Variants of a two-helix minibinder against RDF protein

The starting design is a 68-residue minibinder whose two helices lie against a largely helical surface of its target, RDF protein.

Target sequence: MISEKWLGTIKKGEEALKFIREGLAKLSEDGHPDAGILRTQLRRLACEFRDARDDGSGDSEYREILELAKMVSERLK

Starting design: MSKSEIFRIIIKGLITVKESITVIIDDVREKNGGSPSGKRTIRKLKKARLRIQKTLSLTIQSLRRELN

Backbone model:
């Protein structure tokens, strides 16, 4: 059974993305010189997750991977 | 919150996402790693993991600058 392992992995990823987004927002609000560089890298990460999601979108076995990619893409815009 | 604390939060988050992607890659490899679609998915997830590693390295550099 894969659902509980995948659910735990997805939940940990969701929390981590929330912390990353909140941290970047605070750096941007403070005008930190590194905020732009980090924002660019995270935006590219979201694109790369979206690409992985789209390539595997018809494979129901990997639904949890697709949800993680979707959450990253939405949270890093 | 101090800037160093913010960078530590981002670093922790990046490590956690990297671990999550690794779990997913290993599962895809075990269940579908022999098929073209599985190999393509693994390749794209590894690209995203490399992006996380680069972002983590940059954030660690930022933290080091804040601690000096």
């Amino acid at each position: 059974m894969i659902s509980e392992k995948w659910l735990g992995t997805i939940k940990k990823g969701e929390e981590a993305l929330k912390f990353i987004r909140e941290g970047l927002a605070k750096l941007s609000e403070d005008g930190h010189p590194d905020a732009g560089i980090l924002r660019t890298q995270l935006r590219r990460l979201a694109c790369e997750f979206r690409d992985a999601r789209d390539d595997g979108s018809g494979d129901s076995e990997y639904r949890e991977i697709l949800e993680l990619a979707k959450m990253v893409s939405e949270r890093l815009k | 919150m101090s800037k160093s604390e913010i960078f530590r939060i981002i670093i922790k988050g990046l490590i956690t996402v990297k671990e999550s992607i690794t779990v997913i890659i290993d599962d895809v490899r075990e269940k579908n790693g022999g098929s073209p679609s599985g190999k393509r998915t693994i390749r794209k997830l590894k690209k995203a993991r490399l992006r996380i590693q680069k972002t983590l390295s940059l954030t660690i550099q930022s933290l080091r600058r804040e601690l000096n």

The binder's first helix makes mostly hydrophobic contacts, with target residues including Trp6, Ile20, Leu27 and Phe49. Its second helix is more polar and forms salt bridges with target Asp34, Glu48 and Asp55. All structures and effects on binding come from computational prediction, not measurement. Each variant is made from and compared with the current lead, initially the starting design. Edited residues are the binder's, and their contact partners are the target's.

1. Ser20, which grazes target Thr9, Lys12 and Gly13, is changed to Glu. The edit is predicted to be harmless but brings no gain, and is not kept. Glu20 hydrogen-bonds to Thr9 and rests against Lys12; the new bond may only repay the cost of shedding water.

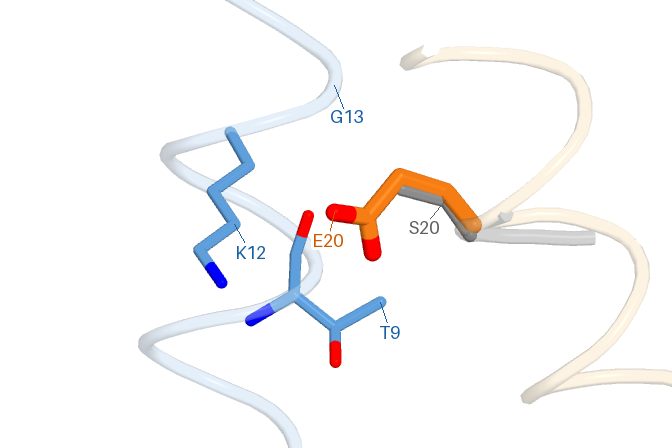
Ser20 to Glu beside target Thr9, Lys12 and Gly13, with the old side chain gray, the new one orange and target residues blue. Here and below, any dashes link polar atoms that lie close in one sampled model; a bond that most other predictions lack is treated as absent in the text.

2. Leu58 to Pro replaces a second-helix residue lying against target Gln41. This variant is predicted to bind far more weakly and is dropped. Pro58 has no lasting contact, and binder Arg51 and Lys54 also lose packing against Gln41. Proline lacks a backbone amide hydrogen and probably distorts the helix.

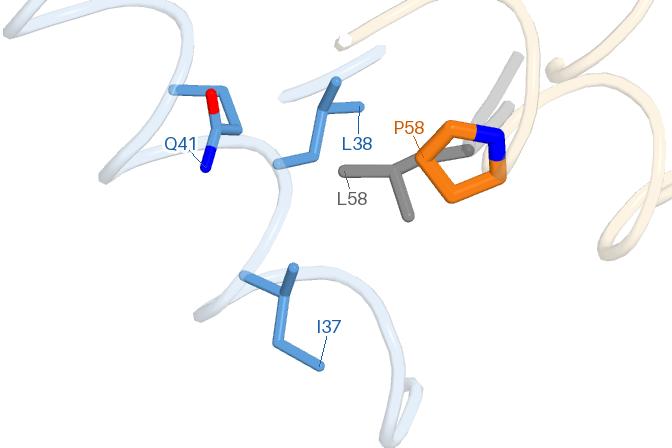
Leu58 to Pro, with target Ile37, Leu38 and Gln41.

3. Lys47 to Asn alters a side chain resting on target Glu48. The modelled interface deteriorates, so lysine stays. Asn47 hardly reaches Glu48, suggesting that it is too short for this site.

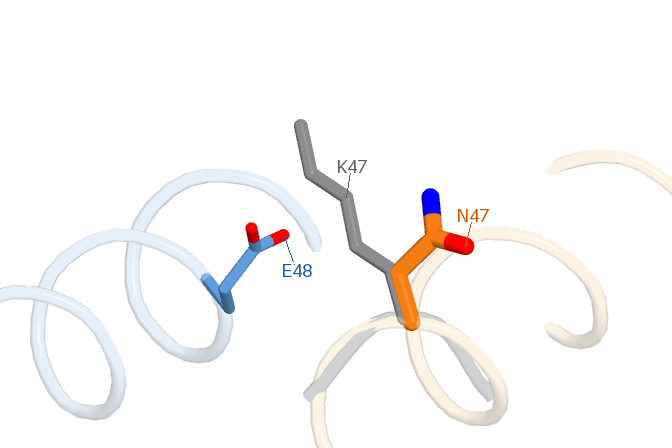
Lys47 to Asn, with target Glu48.

4. Lys44 to Gln is paired with Lys54 to Met. Lys44 touches target Asp51 and Ala52 and forms a salt bridge with Asp55, while Lys54 touches Gln41. The pair is predicted to be harmful and is discarded. Gln44 trades the salt bridge for a hydrogen bond, and Met54 only brushes Gln41. Losing a positive charge beside two aspartates is a plausible cause, though neither edit is isolated.

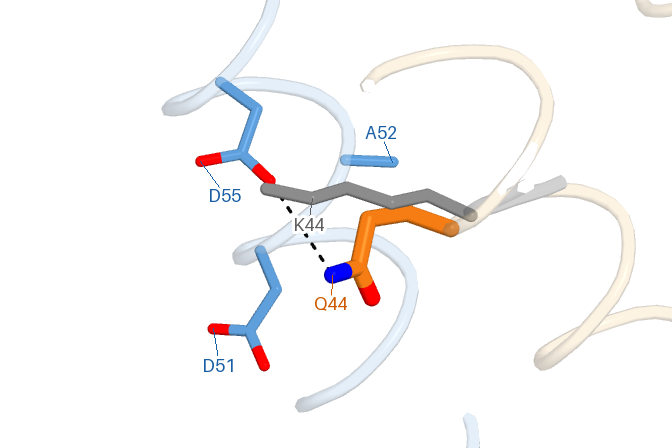
Lys44 to Gln, with target Asp51, Ala52 and Asp55.

5. Val28 to Lys changes a neighbor of target Tyr62. Predicted binding is essentially unchanged, and the current lead stands. Lys28 keeps that contact and adds a salt bridge with target Asp59, perhaps too exposed to contribute much.

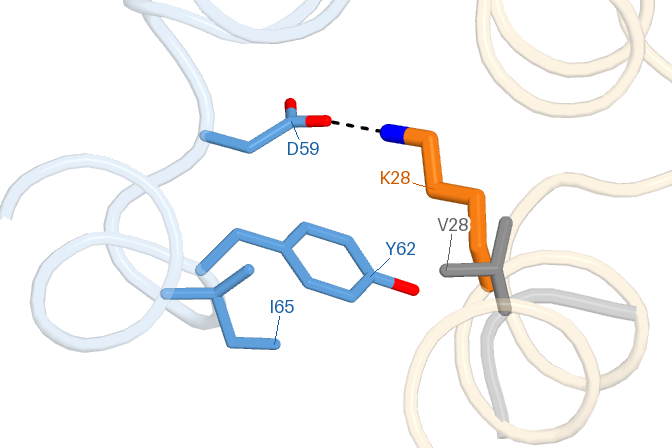
Val28 to Lys, with target Asp59, Tyr62 and Ile65.

6. Ile21 to Arg replaces a first-helix residue seated against target Phe49. The variant ranks far worse and is dropped. It cannot be placed reliably on the target, so its contacts are unknown. A long, charged side chain probably cannot be accommodated at this hydrophobic site.

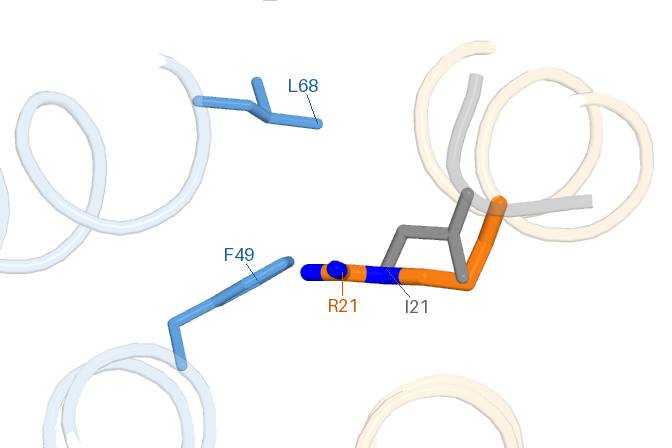
Ile21 to Arg, superimposed on the current lead's pose, with target Phe49 and Leu68.

7. Lys47 to Leu revisits the contact with target Glu48. The edit is predicted to destabilize the complex and is not kept. Like asparagine, leucine scarcely meets Glu48, so a longer side chain with a polar tip may suit this position.

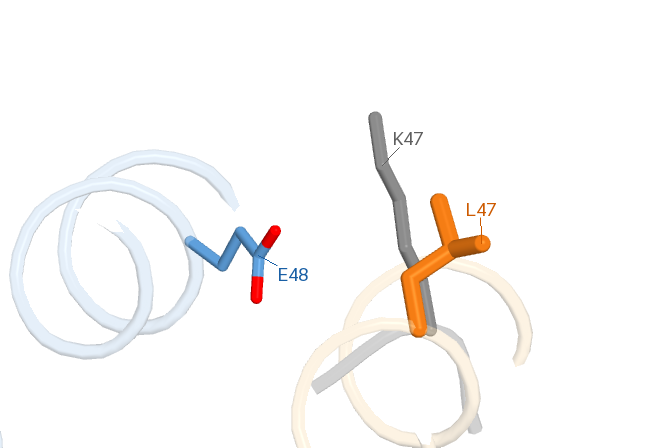
Lys47 to Leu, with target Glu48.

8. Ile24 to Tyr, Asp27 to Ala and Arg65 to Met come together. Ile24 sits among target Trp6, Thr9, Ile65 and Leu68, Asp27 hydrogen-bonds to Trp6, and Arg65 pairs with Asp34. Weaker binding is predicted, and the starting design remains the current lead. Tyr24 retains only Trp6 and Ile65, and both the hydrogen bond and the salt bridge disappear. Any of these losses could be responsible.

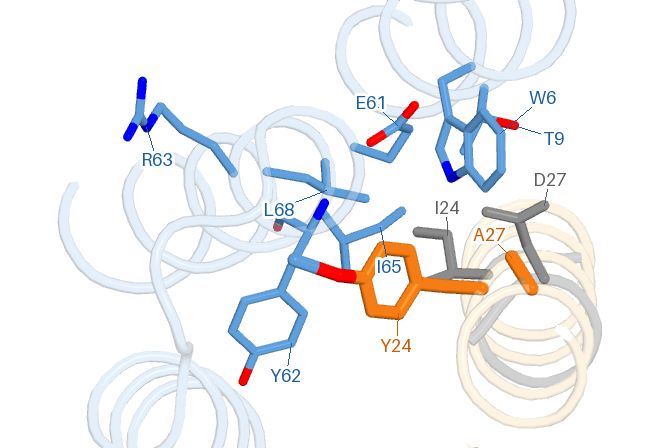
Ile24 to Tyr and Asp27 to Ala, with target residues including Trp6, Thr9, Ile65 and Leu68.

9. Lys3 to Asp reverses a charge at the start of the first helix, beside target His32. The variant is predicted to bind more tightly and becomes the current lead. Asp3 keeps His32 and adds Leu27, although it approaches the like-charged target Asp30. The added packing, or aspartate's compatibility with a helix N-terminus, may outweigh that repulsion.

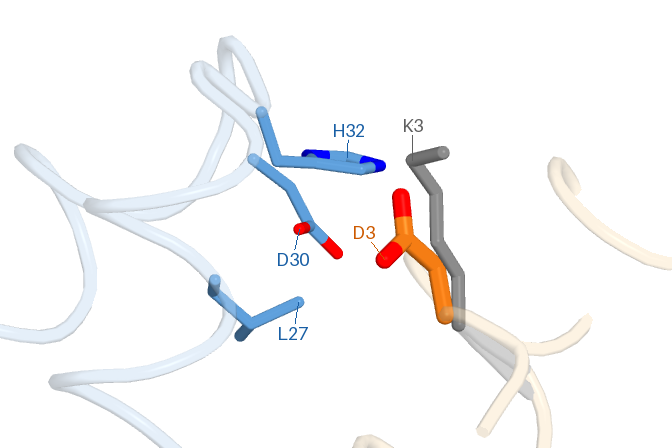
Lys3 to Asp, with target Leu27, Asp30 and His32.

10. This variant combines Ile24 to Leu, Leu45 to Ile and Lys47 to Arg. In the current lead, Ile24 contacts target Trp6, Ile65 and Leu68, Leu45 contacts Ala52 and Ile65, and Lys47 contacts Glu48. The modelled interface improves, and all three edits carry forward. Leu24 adds target Thr9 and Ile45 adds target Phe49, whereas Arg47 only skims Glu48. A closer hydrophobic fit is plausible, but no single edit can be credited.

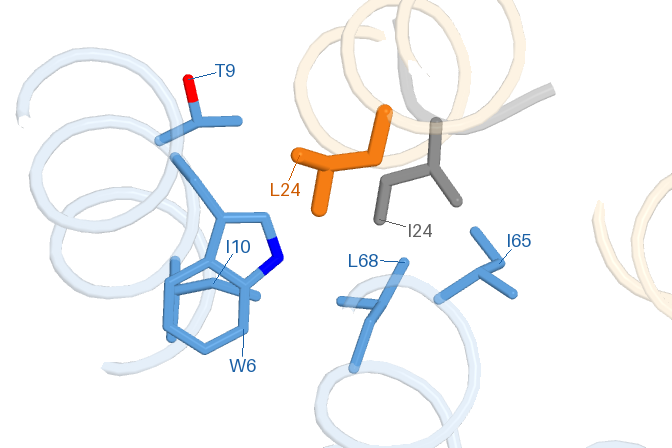
Ile24 to Leu, with target Trp6, Thr9, Ile10, Ile65 and Leu68.

11. Ile45 to Leu, a reversion, accompanies Ile52 to Ala. Binder Ile45 touches target Phe49, Ala52 and Ile65, and binder Ile52 touches target Leu45. The pair is predicted to stabilize the complex and is kept. Of those partners, binder Leu45 retains only target Ala52, while binder Ala52 still meets target Leu45. Binder Ile10, Val17 and Leu24 gain target Leu24, Leu45 and Phe49, respectively, as contacts with target Tyr62 and Leu68 fall away. The smaller alanine may let the helices settle differently, though its effect is not isolated.

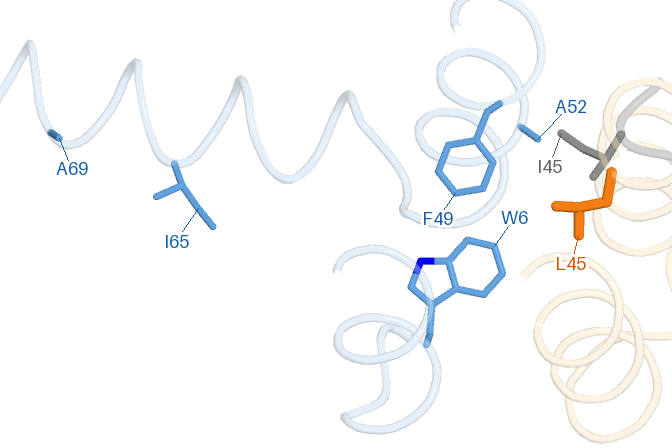
Ile45 to Leu, with target Trp6, Phe49, Ala52, Ile65 and Ala69.

12. Val17 to Leu enlarges a residue touching target Ala16, Leu17 and Leu45. The variant ranks about level, so valine stays. The leucine gains target Gly13 and Phe49 but gives up Ala16, apparently an even exchange.

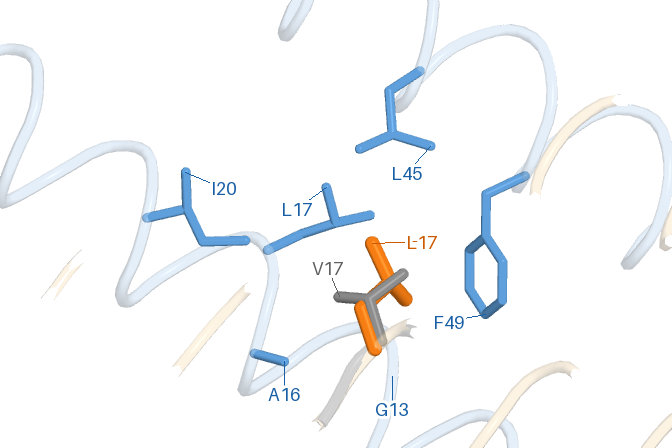
Val17 to Leu, with target Gly13, Ala16, Leu17, Ile20, Leu45 and Phe49.

13. The edits are Leu24 to Pro, Asp27 to Leu and Ala48 to Met. Binder Leu24 lies among target Trp6, Thr9, Ile10 and Phe49, Asp27 meets Lys5, and Ala48 meets Glu48. The modelled interface deteriorates sharply, and none is kept. Pro24 touches only target Trp6 and Ile65, while the new leucine reaches Ile2 and Trp6 and the methionine adds Phe49 and Ile65. A proline within the helix is the likeliest cause, although the other edits may contribute.

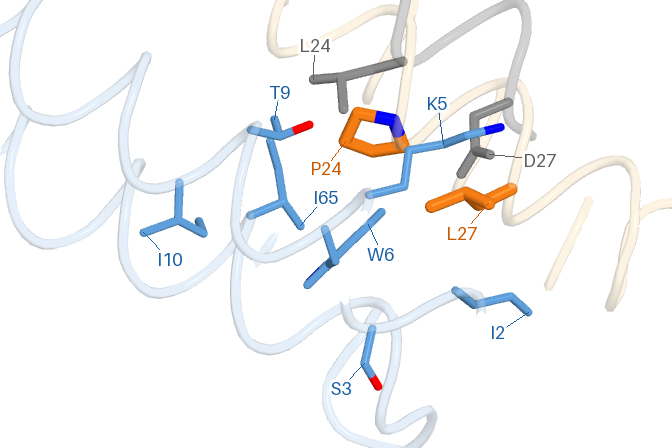
Leu24 to Pro and Asp27 to Leu, with target residues including Ile2, Lys5, Trp6 and Ile65.

14. Arg47 to Glu reverses the charge resting against target Glu48. The edit is predicted to be neutral, and arginine stays. Glu47 maintains the contact despite the like charge, suggesting that length and polarity matter more here than a positive charge.

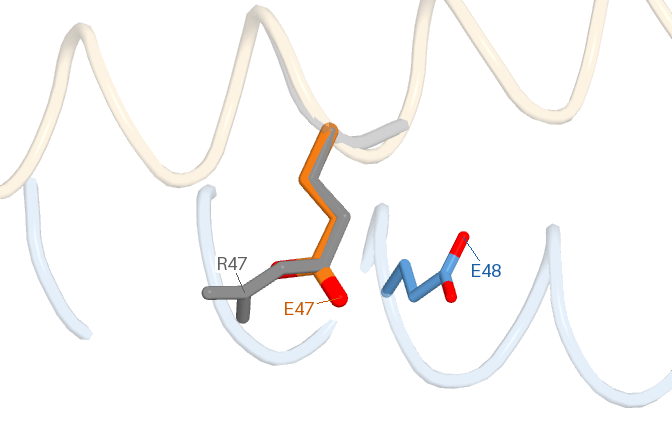
Arg47 to Glu, with target Glu48.

15. Gly13 to Ile is combined with Ala48 to Ile. Binder Gly13 lightly touches target Ala16 and Ile20, and Ala48 lies against Glu48. Much weaker binding is predicted, and both edits are discarded. No dependable arrangement of the complex emerges. Branched side chains may crowd sites where the helices approach closely, but either edit could be responsible.

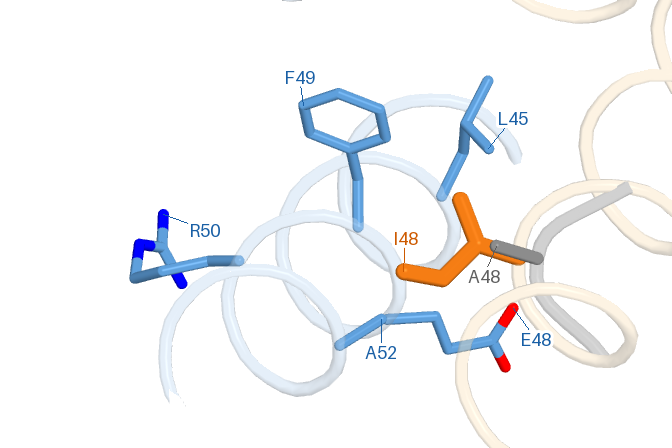
Ala48 to Ile, superimposed on the current lead's pose, with target Leu45, Glu48, Phe49, Arg50 and Ala52.

16. Arg51 to Asn shortens a residue that hydrogen-bonds to target Gln41, forms a salt bridge with Glu48 and touches Arg44 and Leu45. The ranking hardly moves, and the current lead stands. Asn51 makes just a hydrogen bond to Glu48. Relief of repulsion from target Arg44 may offset the lost contacts.

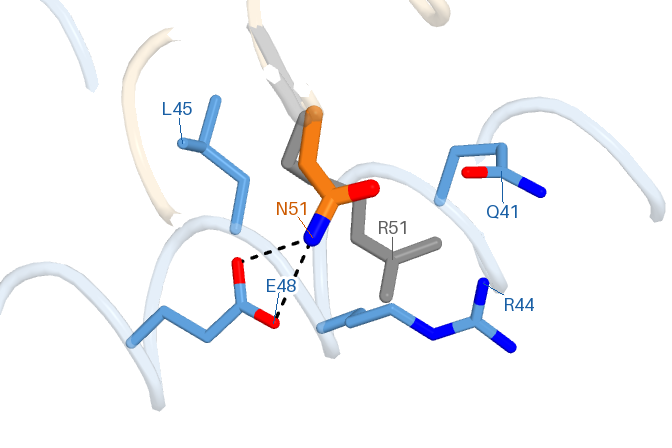
Arg51 to Asn, with target Gln41, Arg44, Leu45 and Glu48.

17. Asp3 to Arg, Thr41 to Ile and Lys54 to Arg are made together. Asp3 contacts target Leu27, Asp30 and His32, Thr41 hydrogen-bonds to Asp55 and touches Gly56, and Lys54 meets Gln41. The variant is predicted to bind about equally and is not adopted. Arg3 gains a salt bridge with Asp30, Ile41 stays in contact without the hydrogen bonds, and Arg54 finds no stable partner. Gains and losses may cancel.

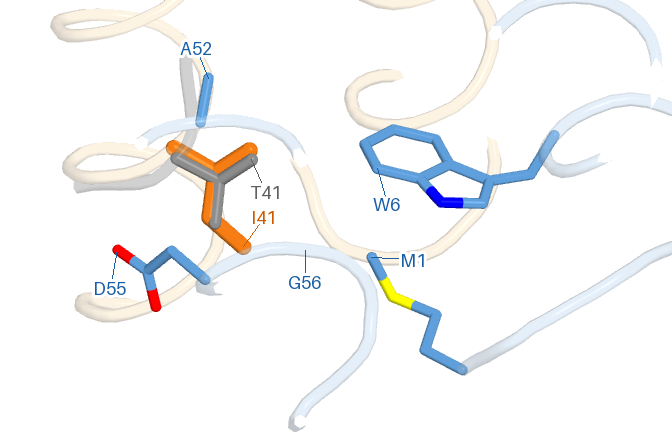
Thr41 to Ile, with target Met1, Trp6, Ala52, Asp55 and Gly56.

The best design overall is variant 11, which ranks far better than the start and has a confidently predicted interface. It carries Lys3 to Asp, Ile24 to Leu, Lys47 to Arg and Ile52 to Ala.

Final design: MSDSEIFRIIIKGLITVKESITVLIDDVREKNGGSPSGKRTIRKLKRARLRAQKTLSLTIQSLRRELN

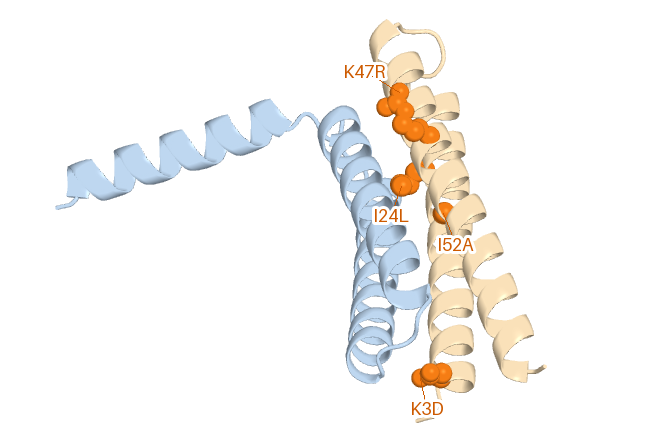
The final complex, with the target pale blue, the binder pale orange and side chains that differ from the start as orange spheres.

Against this target, the predictions favor a hydrophobic stripe along the binder's first helix. Ile6, Phe7, Ile10 and Leu14 cover the target from Ile20 to Leu27, while binder Val17, Ile21 and Leu24 meet target Leu45, Phe49 and Trp6. Aspartate is preferred to lysine at binder position 3.

On the second helix, they favor basic residues facing the target's aspartates: Arg40 and Lys44 at Asp55, and Arg65 at Asp34. The best design also has small residues at binder positions 13, 48 and 52. Both patterns rest on modelled contacts and combined edits. Position 47 appears to need a long polar side chain of either charge, whereas position 17 tolerates leucine and position 51 asparagine.

The predictions argue against proline within either helix, arginine at the hydrophobic position 21, and enlarging positions 13 and 48 together. Extra polar contacts, as at positions 20 and 28, do not by themselves promise tighter predicted binding.